Designing a helical minibinder against an HPt domain

The binding site on this HPt domain-containing protein, from unclassified Lachnospiraceae, posed a mixed chemical problem. Methionines and phenylalanines, which prefer to be buried, lay beside arginines, a lysine and acidic residues, which need water or polar partners. A 79-residue minibinder had to accommodate both.

Target sequence: MTVQEFYEEVGGDYNDIMSRLRTEERIKKFAGMFTRDESYNTLIRCVNEGDADEAFRAAHTMKGMCQNMAFTRLYQSSHAITEILRGKDMDGAKQMLDTVTEDYNIVIAGIQKLLA

Starting binder: NEELEEEIEEILETKDEELDAAEESYEEAMEEIEEAEDVSEEEKEELEQKTIRRFWKILAIITDPAFSMVRAVREKMKQ

A model of the two together, with the target as the first chain:
């Protein structure tokens, strides 16, 4: 699978990431680093436990990484849950988890295919 | 203007060097954590997550369109 096809599958912006990272080799390497971050796991746990402050920090971190990698679809859901958590709306955050998880799983599965 | 094009090329080369250095710094830090002998597995995990977060912060600075040196040079060309 090409890097361009990968970005199409995950709902990302290939032109933006090429502008940012300049080579497809770097994009692949940093996509691998994306999979090692614990922010998604922390977000899920903290929303379920009701820890608004830690959930917010995890969501904000994931949003920033998505911006860095031009993962536009996951960026949008990460941004949405970040703003919900900023307002400490924990019921709204729980309702948003399925959308964030779907978008995250699309990215992770796409990265696994890209690096296989 | 050739002088500005040369400046843009130098900025992009510097960006490439900064991206390579950030990647190398990440890899060196992760190797040092893995090889550490007097550090518990829990402490290693904490250090690894700090290293990961630092990498993404550095990357954000290097690639930020608002602070891109290429953007700054191009804005000067408009003046």

All structures and binding effects here were computed, not measured. Each step made substitutions in the incumbent, the best binder so far. Residues belong to the binder unless assigned to the target.

Step 1, Leu59Val + Phe67Leu, gave a predicted gain and became the incumbent. On helix 2, Val59 kept target Phe30 and Asn68 but no longer reached target Leu21. Leu67 settled against target Ser19 and Arg20, whereas phenylalanine had lacked a steady partner. That new packing may have helped, but neither substitution was tested alone.

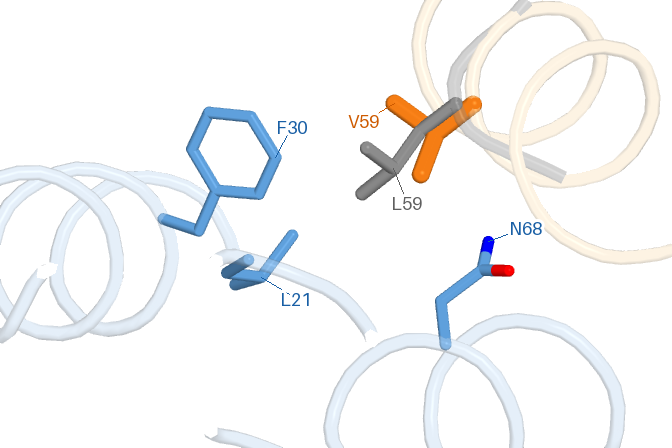
Leu59Val, with the old side chain gray, the new one orange, and target Leu21, Phe30 and Asn68 blue. Dashes in these pictures mark polar contacts in a single prediction; the description keeps to bonds found in a majority of the models.

Step 2, Glu27Asp, left predicted affinity about the same and was not retained. The shorter acid on helix 1 still formed a salt bridge with target Lys29, suggesting that either length suited this pairing.

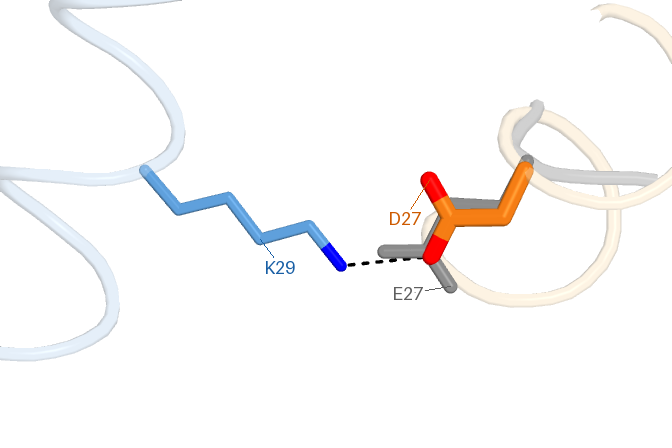
Glu27Asp beside target Lys29.

In step 3, Leu19Lys + Gln49Thr was strongly disfavored by the calculation. Leu19 had rested against target Arg26, and Gln49 had hydrogen-bonded to the backbone of target Arg36 and Glu38. The variant could not be placed reliably, so its contacts were unknown. Repulsion between lysine and the nearby arginine was one possible cause.

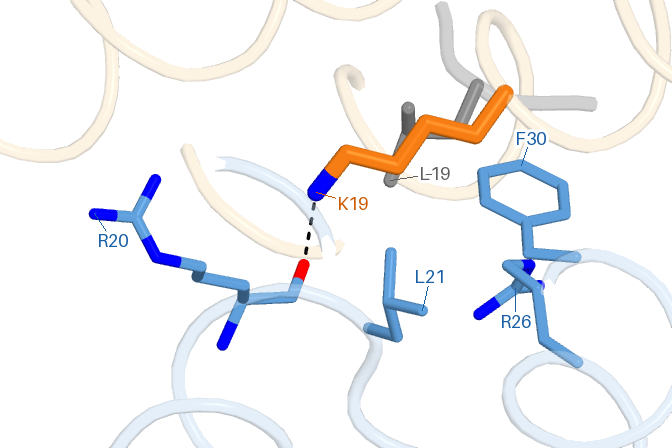
Leu19Lys with target Arg20, Leu21, Arg26 and Phe30.

Step 4, Trp56Leu, produced a large predicted loss. From helix 2, tryptophan had spanned target Phe30, Met33, Phe34, Met65, Asn68 and Met69. Leucine kept only the packing with target Met65 and a backbone hydrogen bond to target Asn68. Being hydrophobic was apparently insufficient: this patch seemed to need the breadth of the indole ring.

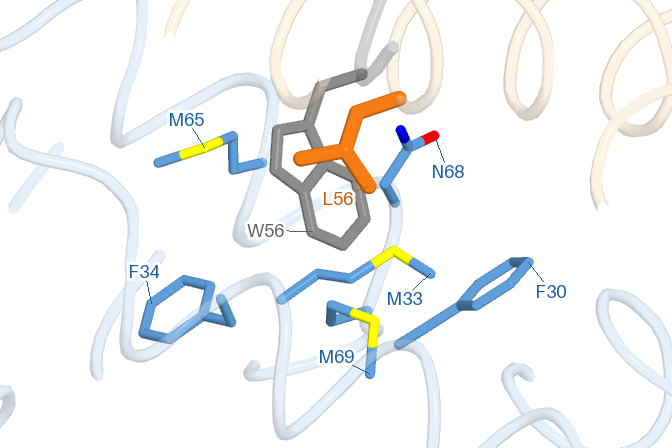
Trp56Leu among target Phe30, Met33, Phe34, Met65, Asn68 and Met69.

Step 5, Leu12Glu + Ala60His + Thr63Trp, underperformed heavily in silico. Glu12 traded packing for a salt bridge with target Arg22, and His60, like alanine, only grazed target Asn68. Trp63 spread over target Arg20, Leu21 and Asn68, well beyond threonine's reach, while Val59 lost target Asn68 and Leu67 lost target Ser19. The added bulk may have disturbed its neighbors, although the substitutions could not be judged separately.

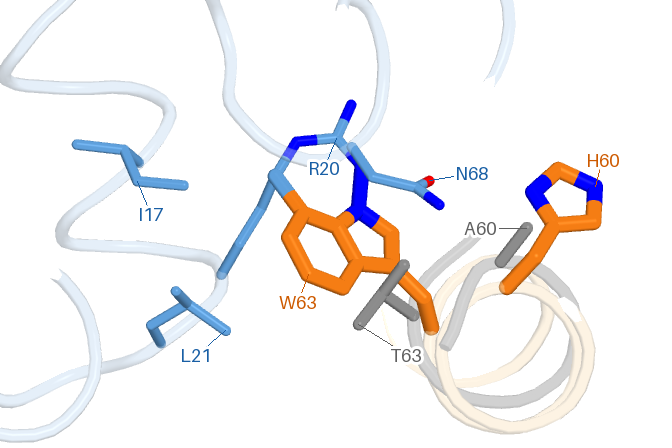
Thr63Trp and Ala60His with target Ile17, Arg20, Leu21 and Asn68.

For step 6, Arg53Ser + Trp56Met + Val59Lys, the predicted effect was sharply negative. No dependable model of the complex emerged. Arg53 had contacted target Thr61, but likelier causes were removing the indole and putting a charge where valine had met target Phe30.

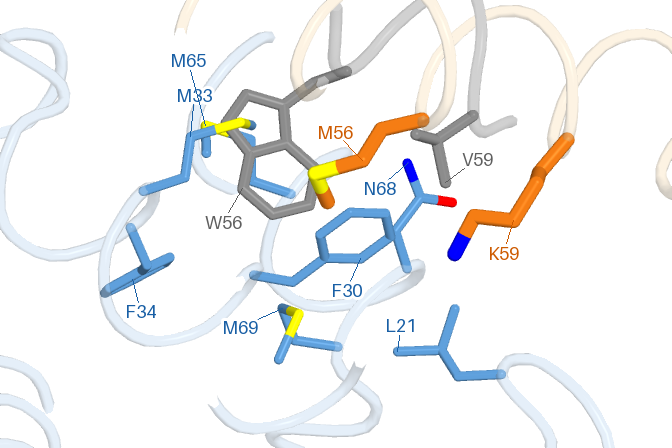
Trp56Met and Val59Lys with target Leu21, Phe30, Met33, Phe34, Met65, Asn68 and Met69.

Step 7, Asp16Trp, was expected to reduce affinity greatly. On helix 1, aspartate had formed salt bridges with target Arg22 and Arg26. Tryptophan instead lay against target Leu21 and Arg22, and the bridge from Asp64 to target Arg20 also disappeared. New nonpolar contact apparently could not replace charge pairing in this basic region.

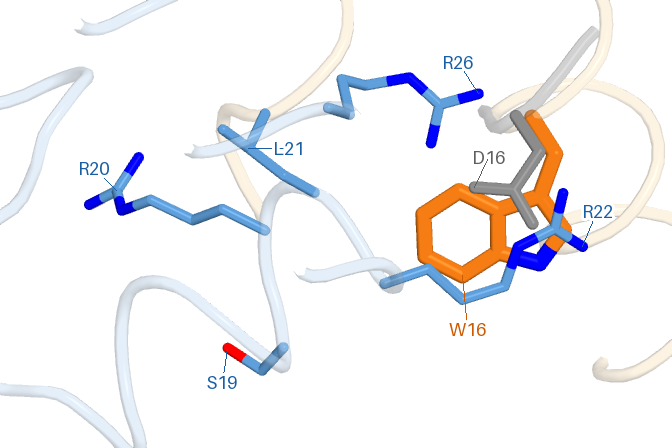
Asp16Trp with target Ser19, Arg20, Leu21, Arg22 and Arg26.

Step 8, Phe55Leu, brought a predicted loss. Both side chains reached target Phe30 and Met33 from helix 2, so the contacts did not explain the difference. An aromatic ring may cover phenylalanine and methionine more fully than leucine can.

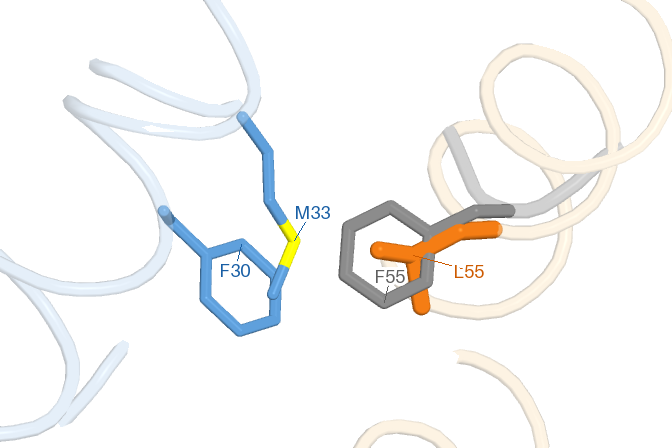
Phe55Leu beside target Phe30 and Met33.

Step 9, Ile52Leu, outperformed the incumbent in silico and replaced it. This helix 2 position kept its contacts with target Arg36 and Asp37 and added target Met33. Moving the branch point farther from the backbone probably let a side chain of equal size reach the hydrophobic patch.

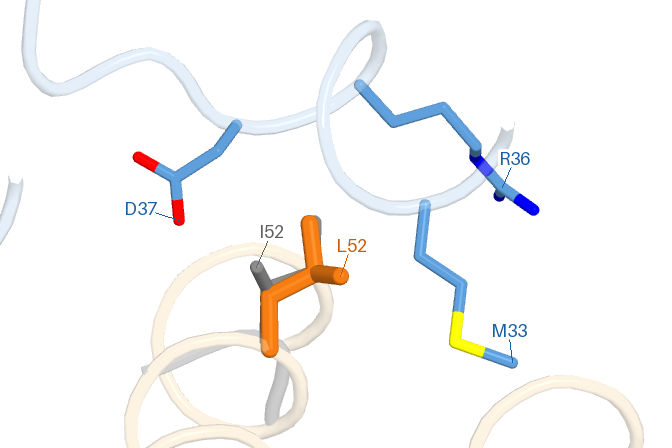
Ile52Leu with target Met33, Arg36 and Asp37.

In step 10, Leu12Glu + Leu52Phe gave a large predicted loss. Glu12 added a salt bridge to target Arg22, and Phe52 extended to target Met65. However, Lys15 and Gln49 lost their hydrogen bonds to the backbone of target Arg20 and Arg36, respectively. The larger ring may have shifted the binder, though Glu12, also present in step 5, could have contributed.

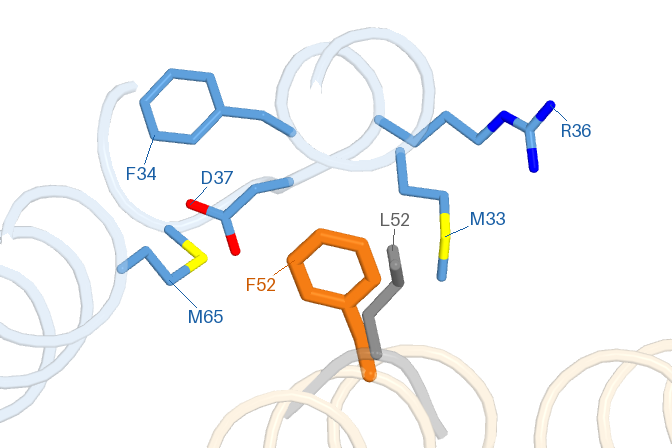
Leu52Phe with target Met33, Phe34, Arg36, Asp37 and Met65.

Step 11, Leu19Ala, was strongly disfavored by the calculation. Alanine still touched target Arg26, but Lys15 lost its hydrogen bonds to the backbone of target Ser19 and Arg20, and Glu27 lost its bridge to target Lys29. Leucine's bulk probably seated helix 1 so that polar groups on either side could find their partners.

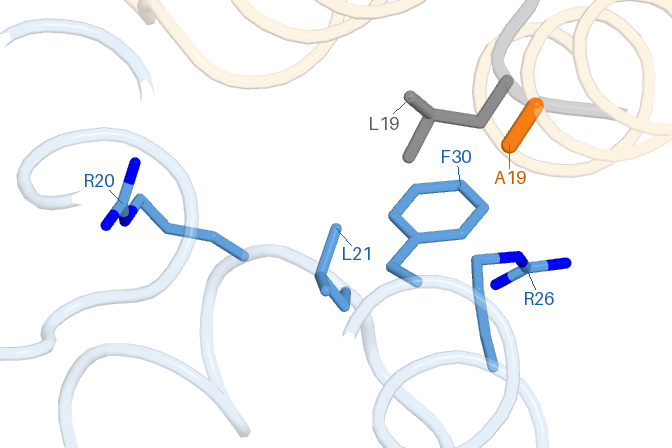
Leu19Ala with target Arg20, Leu21, Arg26 and Phe30.

Step 12, Leu12Trp + Arg53His + Leu67Phe, was expected to reduce affinity. Trp12 added contact with target Ser19, and His53 made new hydrogen bonds to target Asp37 and Ser39. Phe67 gave up leucine's packing against target Ser19 and Arg20. The added contacts did not improve the prediction, and no single cause stood out.

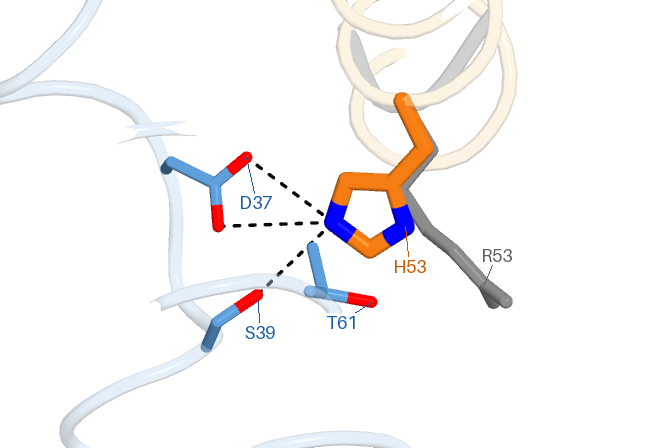
Arg53His with target Asp37, Ser39 and Thr61.

Step 13, Asp16Lys + Glu23Asp + Leu67Phe, had a strongly negative predicted effect. Reversing the charge at position 16 removed its bridges to target Arg22 and Arg26. Asp23 still paired with target Lys29 but lost target Arg26 and Phe30, and Phe67 found no lasting partner. Given step 7, losing Asp16 was a plausible contributor.

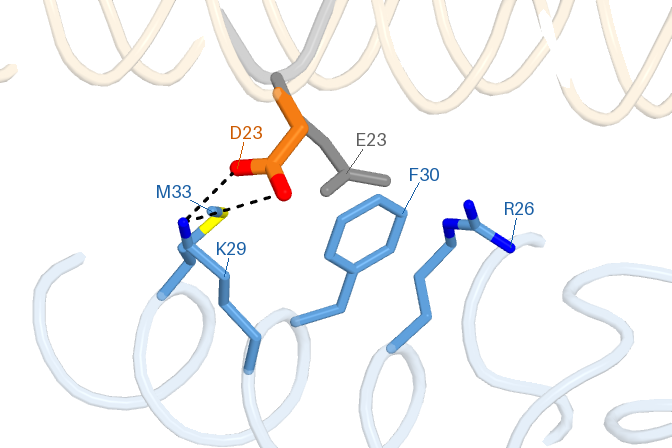
Glu23Asp with target Arg26, Lys29, Phe30 and Met33.

In step 14, Asp16Glu + Glu48Tyr + Leu52His underperformed by a wide margin in silico. Glu16 kept the salt bridge to target Arg26 but not to target Arg22. His52 lost target Met33, and position 48, already peripheral, made no steady contact. Poorer charge pairing and a more polar ring beside the hydrophobic patch could both have mattered.

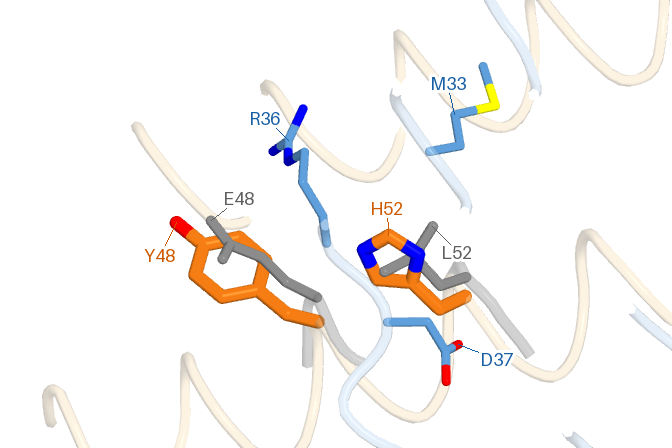
Leu52His and Glu48Tyr with target Met33, Arg36 and Asp37.

Step 15, Lys15Gln + Glu27Gln + Leu67Asn, was disfavored by the calculation. Gln15 kept the hydrogen bond to the target backbone at Arg20 but not at Ser19. Neutral Gln27 lost the bridge to target Lys29, and Asn67 only skimmed the surface that leucine had covered. Several modest losses may have added up.

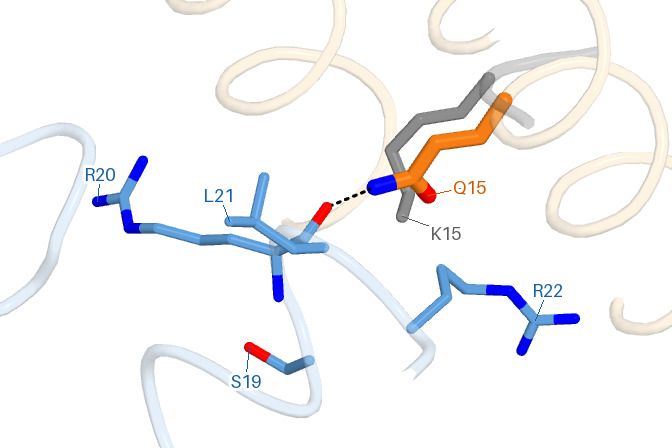
Lys15Gln with target Ser19, Arg20, Leu21 and Arg22.

For step 16, Glu48Leu + Ala60Leu + Leu67Asp, the predicted effect was neutral, and the incumbent stayed. Leu48 remained marginal, Leu60 gained packing against target Gln67 and Asn68, and Asp67 largely withdrew from target Ser19 and Arg20. Either the changes offset one another or these positions mattered little.

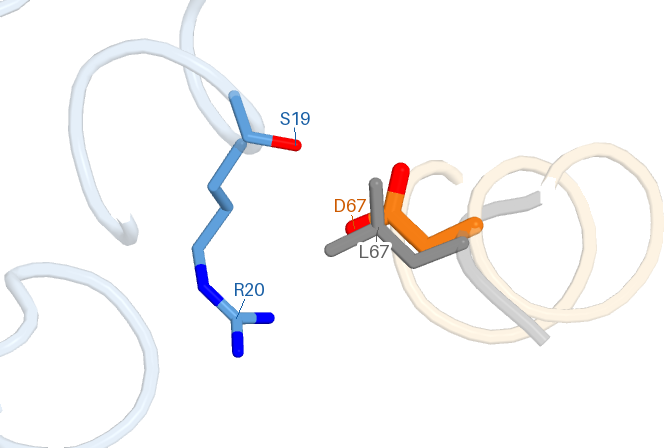
Leu67Asp beside target Ser19 and Arg20.

Step 17, Leu12Gln + Glu23Ala + Met69Lys, was expected to enhance affinity, and all three substitutions were carried forward. Gln12 stayed against target Arg22 and added a hydrogen bond to the backbone of target Ser19, which leucine's side chain cannot make. Ala23 gave up bridges to target Arg26 and Lys29, while Asp16 gained packing with target Arg26 and Leu19 with target Phe30. Position 69 had no steady contact before or after.

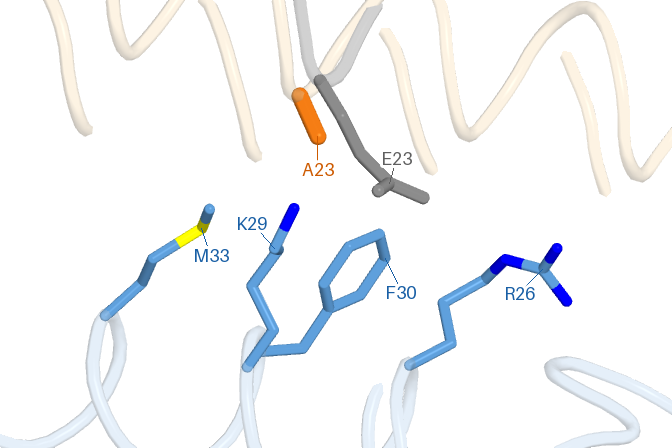
Glu23Ala with target Arg26, Lys29, Phe30 and Met33.

Step 18, Ala23Glu, made little difference to predicted affinity and was not kept. The bridges to target Arg26 and Lys29 returned, but the new packing by Asp16 and Leu19 vanished, suggesting an even trade. The preceding predicted gain therefore probably came from Gln12 or Lys69, with the contacts pointing toward Gln12.

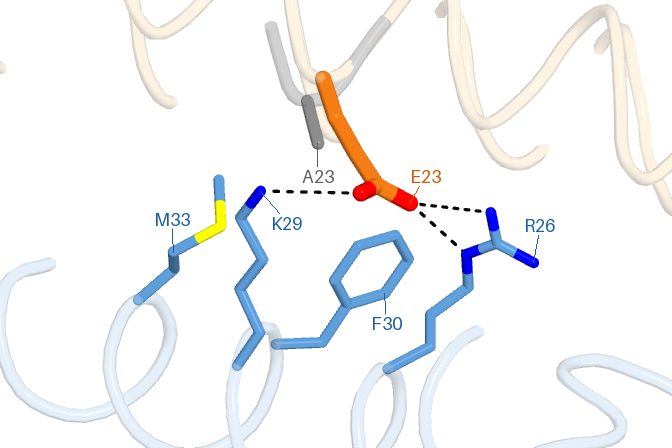
Ala23Glu with target Arg26, Lys29, Phe30 and Met33.

The best design was that of step 17, which far outperformed the starting binder in silico. It carried Leu12Gln + Glu23Ala + Ile52Leu + Leu59Val + Phe67Leu + Met69Lys.

Final binder: NEELEEEIEEIQETKDEELDAAAESYEEAMEEIEEAEDVSEEEKEELEQKTLRRFWKIVAIITDPALSKVRAVREKMKQ

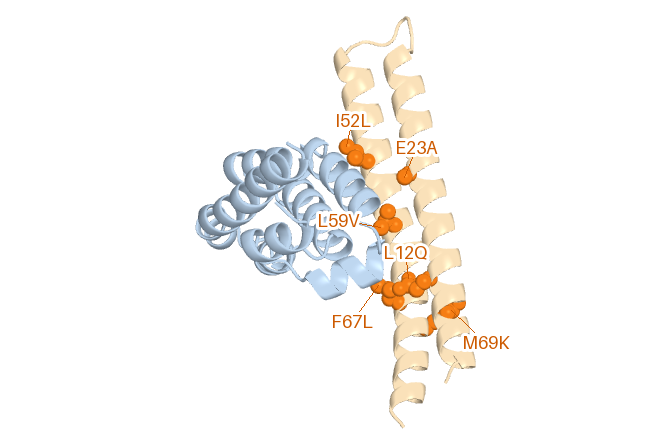
The final complex, with the target pale blue, the binder pale orange, and side chains that differ from the start as orange spheres.

The predictions favored a hydrophobic center on helix 2: the broad ring of Trp56 over the target's methionines and phenylalanines, aromatic Phe55 beside it, and leucine at position 52 reaching target Met33. In the best model, compact Val59 and hydrogen-bonding Gln49 flanked this center. On helix 1, the calculations favored acidic Asp16 facing target Arg22 and Arg26, supported by the nonpolar bulk of Leu19, while Gln12 and Lys15 offered hydrogen bonds to the target backbone. Position 23 accepted alanine or glutamate, and position 27 either acid.

The changes to avoid, by these predictions, were shrinking positions 19, 55 or 56 and trading Asp16 for a bulky hydrophobe. Combined substitutions also cautioned, less decisively, against lysine at 16, 19 or 59, rings at 52, and glutamate at 12.